Minibinder design review: a Sphingobacteriaceae thioesterase superfamily protein

The target is a thioesterase superfamily protein from Sphingobacteriaceae.

Target sequence: MNIDSYHYKTNIPIRFGDLNAFGVVNNDVFLTYFEMAHSGYWRQIVNWKSVSKGIIIQNAEINYKKPVRFNDELFAYVKISNLRNCSFEVDYILTILHAGEEDVCTTGKTVCVFFNYNTNKPERIPAIERQKMIDFEALVY

Starting binder sequence: MRRRRFNVEVEATVTVTNDGGDLTITISFSYRLSGGFDVDVEEVREAVLRAKKRAFREAVEKAERQ

Here is the predicted structure of the unmutated complex.
Amino acid sequence: MNIDSYHYKTNIPIRFGDLNAFGVVNNDVFLTYFEMAHSGYWRQIVNWKSVSKGIIIQNAEINYKKPVRFNDELFAYVKISNLRNCSFEVDYILTILHAGEEDVCTTGKTVCVFFNYNTNKPERIPAIERQKMIDFEALVY
Amino acid sequence: MRRRRFNVEVEATVTVTNDGGDLTITISFSYRLSGGFDVDVEEVREAVLRAKKRAFREAVEKAERQ
Repeated sequence: MNIDSYHYKTNIPIRFGDLNAFGVVNNDVFLTYFEMAHSGYWRQIVNWKSVSKGIIIQNAEINYKKPVRFNDELFAYVKISNLRNCSFEVDYILTILHAGEEDVCTTGKTVCVFFNYNTNKPERIPAIERQKMIDFEALVY
Repeated sequence: MRRRRFNVEVEATVTVTNDGGDLTITISFSYRLSGGFDVDVEEVREAVLRAKKRAFREAVEKAERQ
């Protein structure tokens, strides 16, 4: 796992409703954290503005390494990998910052499909947005 | 005229593995969407996101009870 290959980082706000009775973030919340982080990437790096088209998660993998608590300062690193015609993979590293040190708490991957909500079908990733991901990630095509 | 309904069904299949003490959850989503005319696309998108979140949460809870 090479955090240095990630060029997008964002803070993830932990909400009170994310916690179980022991003050630990529920496992089912981490997919939402991945989505928050990727939405930030999509908005800021790709500058996507359409409401009728977007991404939908087809598959996900979540690897839990350390519990996350309300007072933890949580960050997400997001990287696009393996661009295809209508889909792409997103890799995630989540860290908690404590005393100036970031500890990896969660890692994961999503397989995302570019989707048209008017037609209810997958669609080819538009060339401009595809190129923005290639350029930002320094992918070789 | 009546607004034509849209339908969103999302199923999540979850597999839980423990390898060396680390927990891994893998998820596969199945989406079935149909819509009518004059449906607000943002409403469809929000419904899909809610259904996915619900499907995932329920699948994880079921897997954790086993």

All structures and binding changes described here are computational predictions, not measurements.

Candidate 1. Following E42H and F56K, the binder is predicted to bind much more weakly than the starting design. His42 keeps the contact with target Val51. On the binder's helix, Phe56 lies against target Asp28 and Leu31, whereas lysine keeps Leu31 and hydrogen-bonds to target Thr32. Binder Ile27 also loses its packing. Putting a charge in place of an interface ring is the likelier cost.

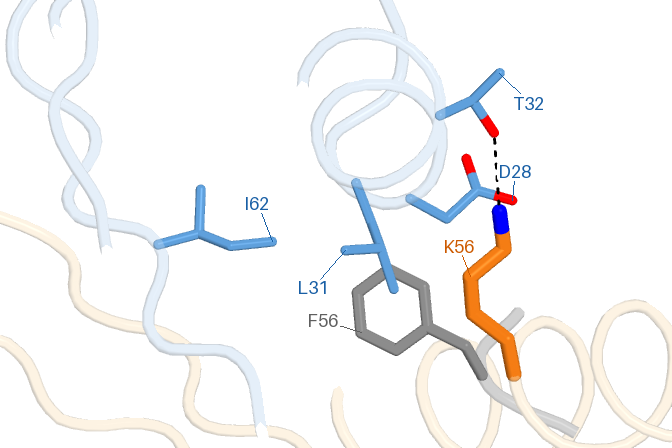
F56K beside target Asp28, Leu31, Thr32 and Ile62, with the old side chain gray, the new one orange and target residues blue. Each close-up shows one of several predicted models, with close polar atoms joined by dashes; a bond that most other predictions lack is treated as absent in the text.

Candidate 2. The I25E and E42K variant looks like a far worse binder than the start in the predictions. Binder Ile25 pairs its backbone with target Ile62 and rests against target Tyr64, while binder Glu42 touches target Val51. The variant cannot be placed reliably, so its contacts are unknown, but a carboxylate probably suits that nonpolar spot poorly.

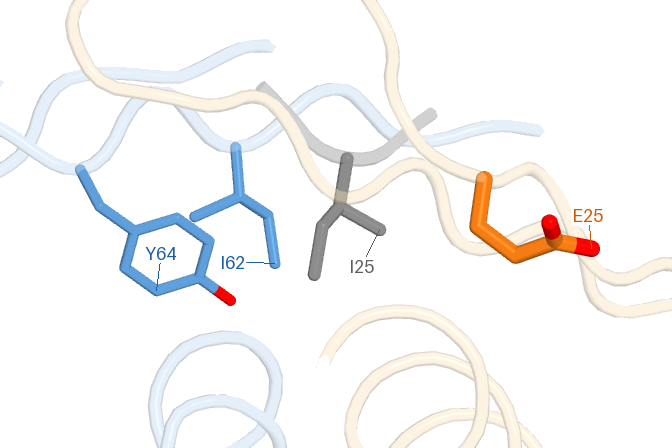
I25E near target Ile62 and Tyr64, with the variant overlaid on the earlier pose.

Candidate 3. With I27V and F29I, predicted binding is greatly reduced. Both original residues sit on the binder strand that pairs with the target's: Ile27 meets target Ala60 and Ile62, and Phe29 meets target Leu31 and Ile57. No dependable pose emerges. Both replacements are hydrophobic, which suggests that shape matters at one or both sites.

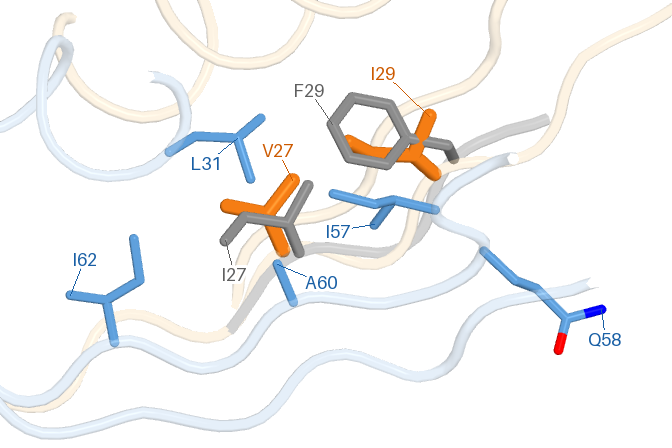
I27V and F29I with target Leu31, Ile57, Gln58, Ala60 and Ile62.

Candidate 4. Under Y31L and F56Y, computed affinity moves sharply downward. Binder Tyr31 lies against target Ile56 and Ile57 and hydrogen-bonds to the latter's backbone. Leucine, lacking both ring and hydroxyl, keeps only Ile56. Binder Tyr56 retains target Asp28 but loses target Leu31, and packing thins at binder Ile27 and Val48. Either mutation could be responsible.

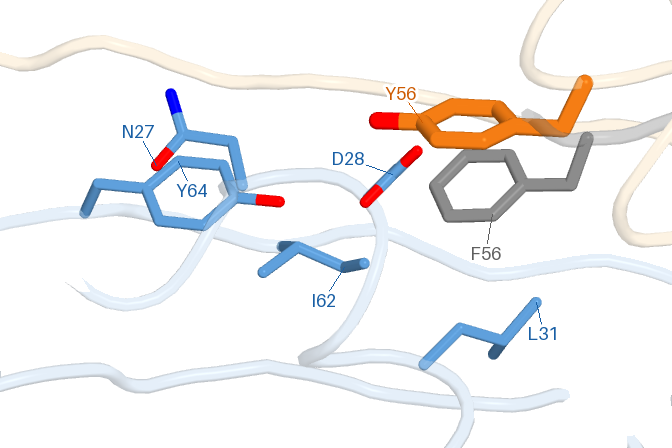
F56Y among target Asn27, Asp28, Leu31, Ile62 and Tyr64.

Candidate 5. Following R45F and F56Y, the binder is expected to hold the target far more weakly. Phe45 meets target Tyr117 as the arginine does, although binder Val48 loses that contact. Tyr56 keeps target Asp28 and Leu31 and adds a hydrogen bond to the backbone of target Asn27. These contacts do not explain so large a drop, but its recurrence with F56Y suggests the hydroxyl is poorly accommodated.

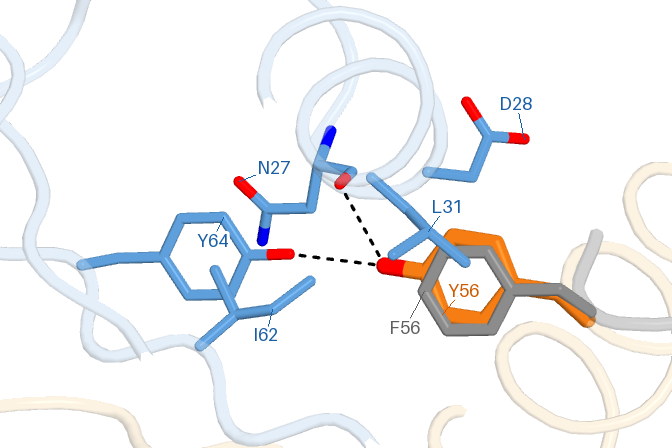
F56Y with target Asn27, Asp28, Leu31, Ile62 and Tyr64 around it.

Candidate 6. The L49V and K52R variant is modelled as a better binder than the start. On the helix, Arg52 preserves the lysine's salt bridge to target Glu35 and adds packing against target Ile57. Val49 grazes Glu35, whereas Leu49 has no consistent contact. Arginine's broad, flat end may fit this surface better, though neither mutation is tested alone. Both carry forward.

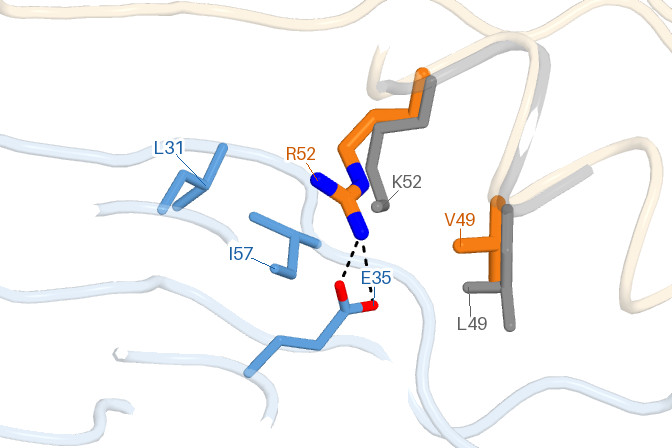
K52R and L49V near target Leu31, Glu35 and Ile57.

Candidate 7. With F29T and V49D, predicted binding falls far below that of the best design so far. Binder Phe29 covers target Leu31, Ile57 and Gln58, a patch that threonine is probably too small to span. Asp49 could also bring a negative charge close to target Glu35. Without a trustworthy pose, both explanations remain inferences.

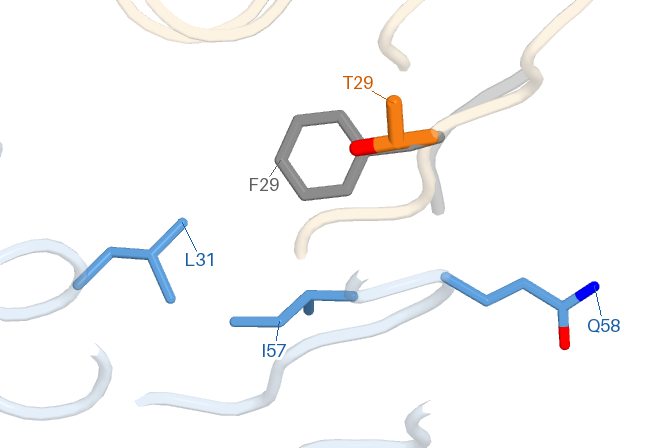
F29T beside target Leu31, Ile57 and Gln58.

Candidate 8. Under I27L and R52L, modelled affinity drops steeply. Leu27 changes the branching of a side chain that faces target Ala60 and Ile62, and Leu52 cannot form the arginine's salt bridge to target Glu35. The binder finds no clear placement, so the two effects cannot be separated.

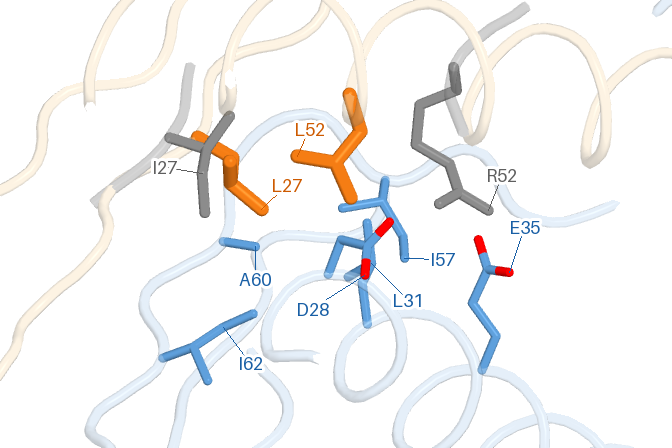
I27L and R52L with target Asp28, Leu31, Glu35, Ile57, Ala60 and Ile62.

Candidate 9. Following I27S and Y31S, the design is predicted to bind much more weakly. Small polar side chains replace those covering target Ala60 and Ile62 at one site and target Ile56 and Ile57 at the other. The resulting pose is uncertain, but serine is unlikely to reproduce either the tyrosine's packing or its reach to the Ile57 backbone.

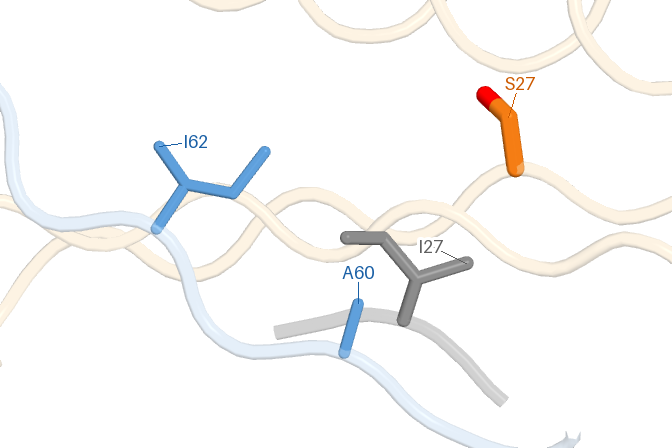
I27S near target Ala60 and Ile62, with the variant superimposed on the earlier pose.

Candidate 10. The L33Q and E64A variant is computed to be a much worse binder than the best design so far. Binder Leu33 touches target Phe115 and Asn120. Glutamine adds a hydrogen bond to Asn120 but gives up the aromatic neighbor. Near the helix end, Ala64 loses the glutamate's hydrogen bond to target Asn27. The new polar contact apparently cannot make up for what is lost.

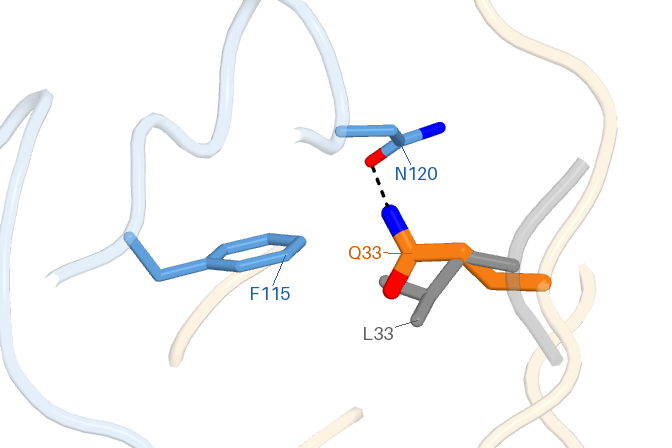
L33Q beside target Phe115 and Asn120.

Candidate 11. With T26R and G35K, predicted binding is enhanced. Binder Thr26 only brushes target Ala60 and Glu61, while arginine lies along that glutamate and forms a salt bridge with it. Lys35 rests on target Asn118, where glycine merely skims target Asn120. A like-charge approach between the binder's own Glu61 and target Asp28 also disappears. Any of these may contribute, and both mutations are kept.

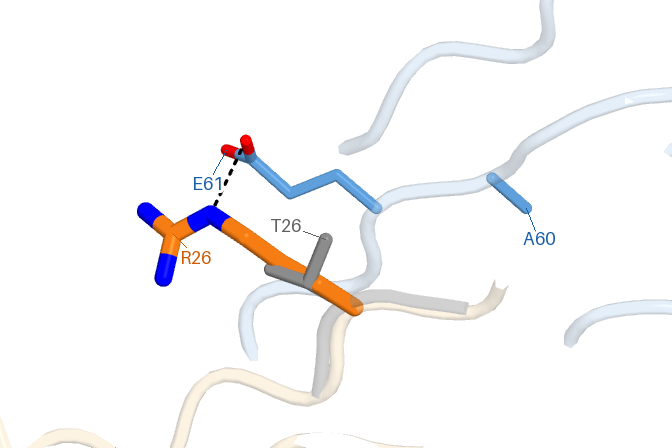
T26R next to target Ala60 and Glu61.

Candidate 12. Under L23N and I27F, expected affinity moves downward. Binder Leu23 both packs against target Tyr64 and pairs with its backbone, but asparagine makes only glancing contact there. Phe27 retains the contacts with target Ala60 and Ile62, and some packing appears elsewhere. Loosening of the paired strand at position 23 is therefore the more visible explanation.

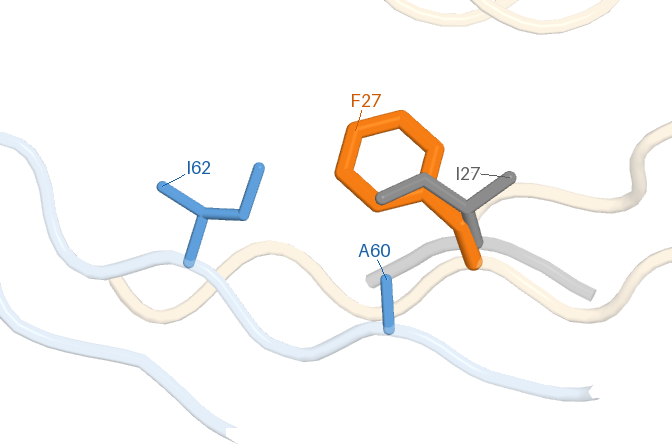
I27F against target Ala60 and Ile62.

Candidate 13. Following I25G and F29E, the binder is modelled as binding far more weakly. Glycine removes the side chain that meets target Tyr64 and generally destabilizes strands. Glutamate puts a charge where the ring covers target Leu31 and Ile57. No convincing complex is found, and either change could plausibly disrupt the pairing.

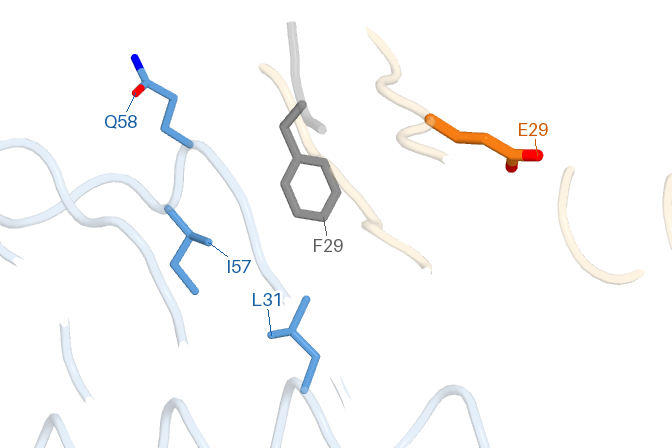
F29E near target Leu31, Ile57 and Gln58, with the variant overlaid on the earlier pose.

Candidate 14. The R52V and E64L variant looks far worse in the predictions than the best design so far. Val52 loses the arginine's contacts with target Glu35 and Ile57, and Leu64 loses the hydrogen bond to target Asn27. The binder shifts, gaining contacts around target Tyr117 while its own Ile27 and Lys35 lose their packing. The two long polar side chains may together help seat the helix.

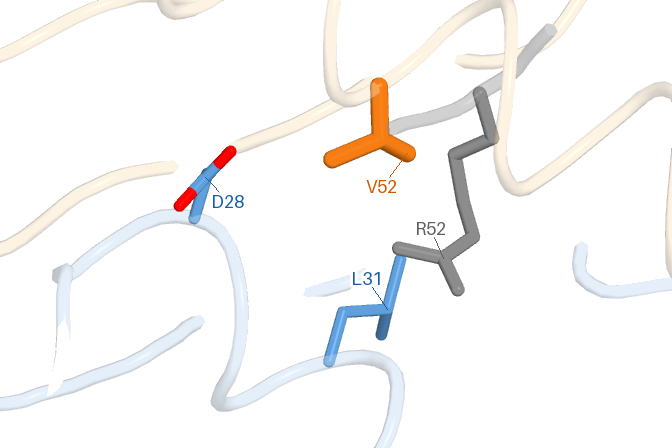
R52V near target Asp28 and Leu31, with the earlier binder overlaid on the new pose.

Candidate 15. With I27A and L33I, computed binding is strengthened. Ala27 keeps the backbone hydrogen bond to target Ala60 but gives up packing against Ala60 and Ile62, so that packing appears dispensable. Ile33 holds target Phe115 and Asn120, as leucine does, and adds a backbone hydrogen bond to Asn120, perhaps because its branched side chain favors a strand. Binder Glu42 also regains target Val51. Neither mutation can take sole credit, and both carry forward.

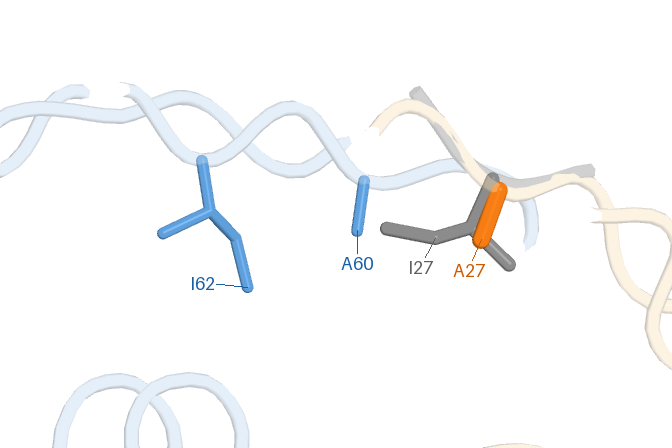
I27A facing target Ala60 and Ile62.

Candidate 16. Under L23V and E64Q, predicted affinity hardly moves. Val23 preserves both the backbone pairing and the packing with target Tyr64, suggesting that a smaller hydrophobic residue suffices. Gln64 only grazes target Asn27 in place of a hydrogen bond, and binder Asp22 loses its salt bridge to target Lys65. Neither polar contact seems essential. The mutations are not adopted.

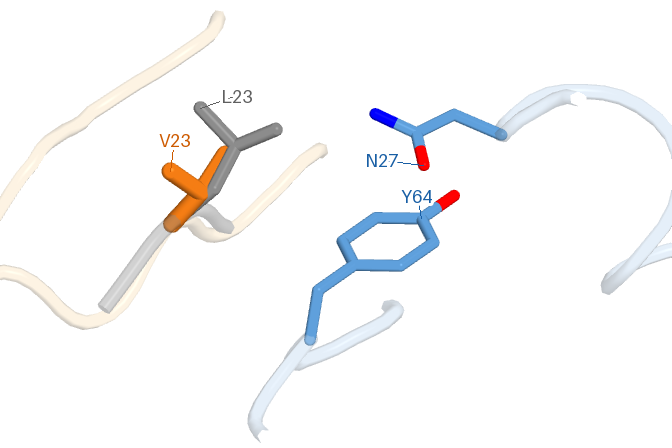
L23V with target Asn27 and Tyr64.

Candidate 17. Following R26T and R45A, the design is expected to bind about as strongly as before. Thr26 still touches target Glu61 without the salt bridge, and Ala45 still touches target Tyr117 without the hydrogen bond to the backbone of target Val51. This cautions against crediting the gain in candidate 11 to the salt bridge alone. Both arginines stay.

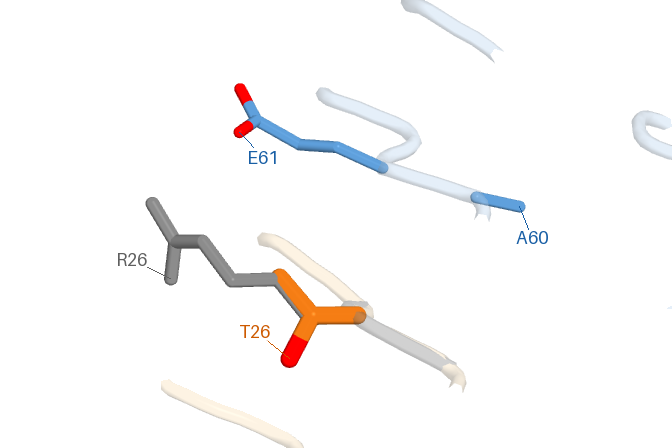
R26T next to target Ala60 and Glu61.

Candidate 18. The I25G and R52E variant is predicted to be a much poorer binder than the best design so far. Glycine again removes the side chain resting on target Tyr64, and Glu52 reverses the charge opposite target Glu35. The complex has no reliable pose, as with the earlier replacements of binder Ile25, which casts suspicion on that position.

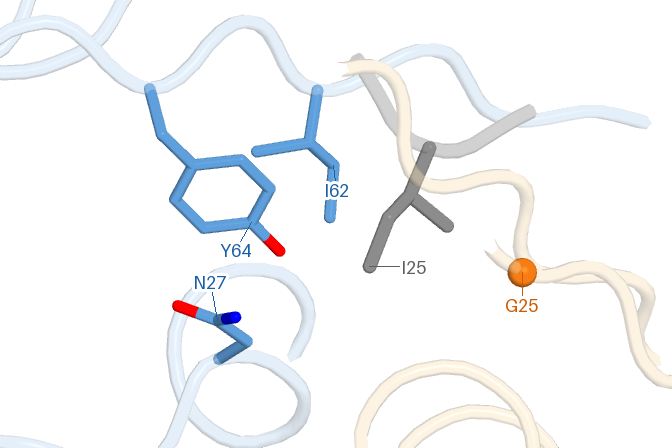
I25G near target Asn27, Ile62 and Tyr64, with the variant superimposed on the earlier pose.

Candidate 19. With V41P and R52E, modelled binding is essentially unaltered. Pro41 keeps the valine's contacts with target Ser52, Tyr117 and Asn118. Glu52 trades the salt bridge for a like-charge approach to target Glu35, but a new hydrogen bond to the backbone of target Ile57 may compensate. Binder Ile33 also loses its hydrogen bond to target Asn120. Tolerance of R52E here points to I25G as the main problem in candidate 18. Neither mutation is kept.

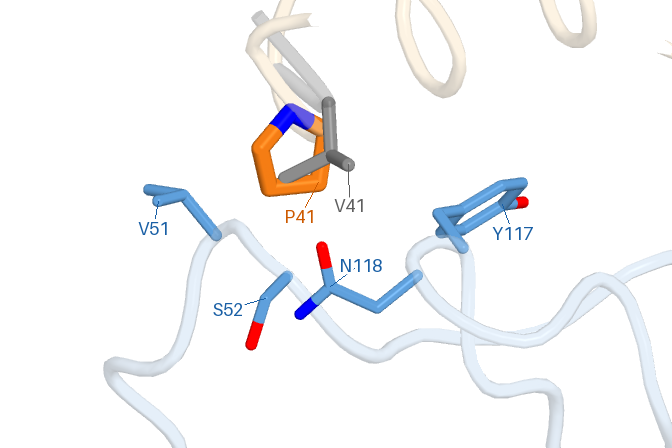
V41P among target Val51, Ser52, Tyr117 and Asn118.

The best design overall is candidate 15, which carries T26R, I27A, L33I, G35K, L49V and K52R. It is predicted to bind far better than the start, with a confidently modelled interface.

Final binder sequence: MRRRRFNVEVEATVTVTNDGGDLTIRASFSYRISKGFDVDVEEVREAVVRARKRAFREAVEKAERQ

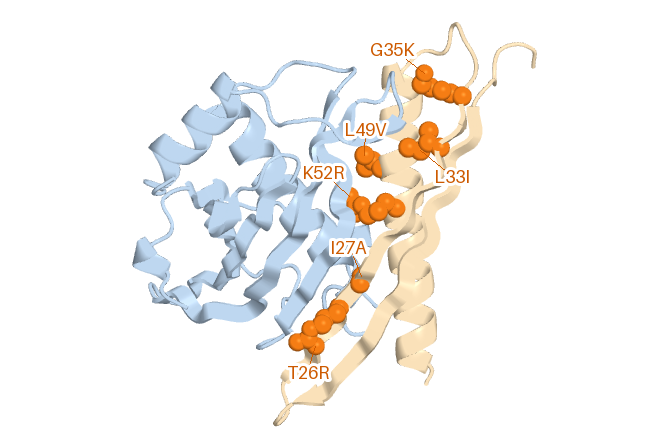
The final complex, with the target pale blue, the binder pale orange and side chains that differ from the start as orange spheres.

The predictions favor a binder strand that pairs its backbone with target Gln58, Ala60, Ile62 and Tyr64 and covers the neighboring nonpolar surface. They favor keeping binder Ile25 against target Tyr64, Phe29 against target Leu31 and Ile57, and Tyr31 against target Ile56 and Ile57. Binder position 23 suits leucine or valine, and position 33 suits isoleucine or leucine beside target Phe115. Position 27 can be as small as alanine, at least alongside Ile33.

On the binder's helix, the predictions favor Phe56 over tyrosine or lysine against target Asp28 and Leu31. Position 52 appears to suit a long polar side chain: arginine, paired with Val49, improves predicted binding, though its salt bridge to target Glu35 is not indispensable. Binder Arg26 and Lys35 are favored as a pair, while positions 26, 41, 45 and 64 each tolerate a substitution.

The predictions disfavor glycine or charge at binder position 25, loss of the rings at 29 and 31, polar replacements at 23 and 33, and aliphatic residues at 52. Because every candidate changes two residues, these preferences are inferred from pairs of mutations.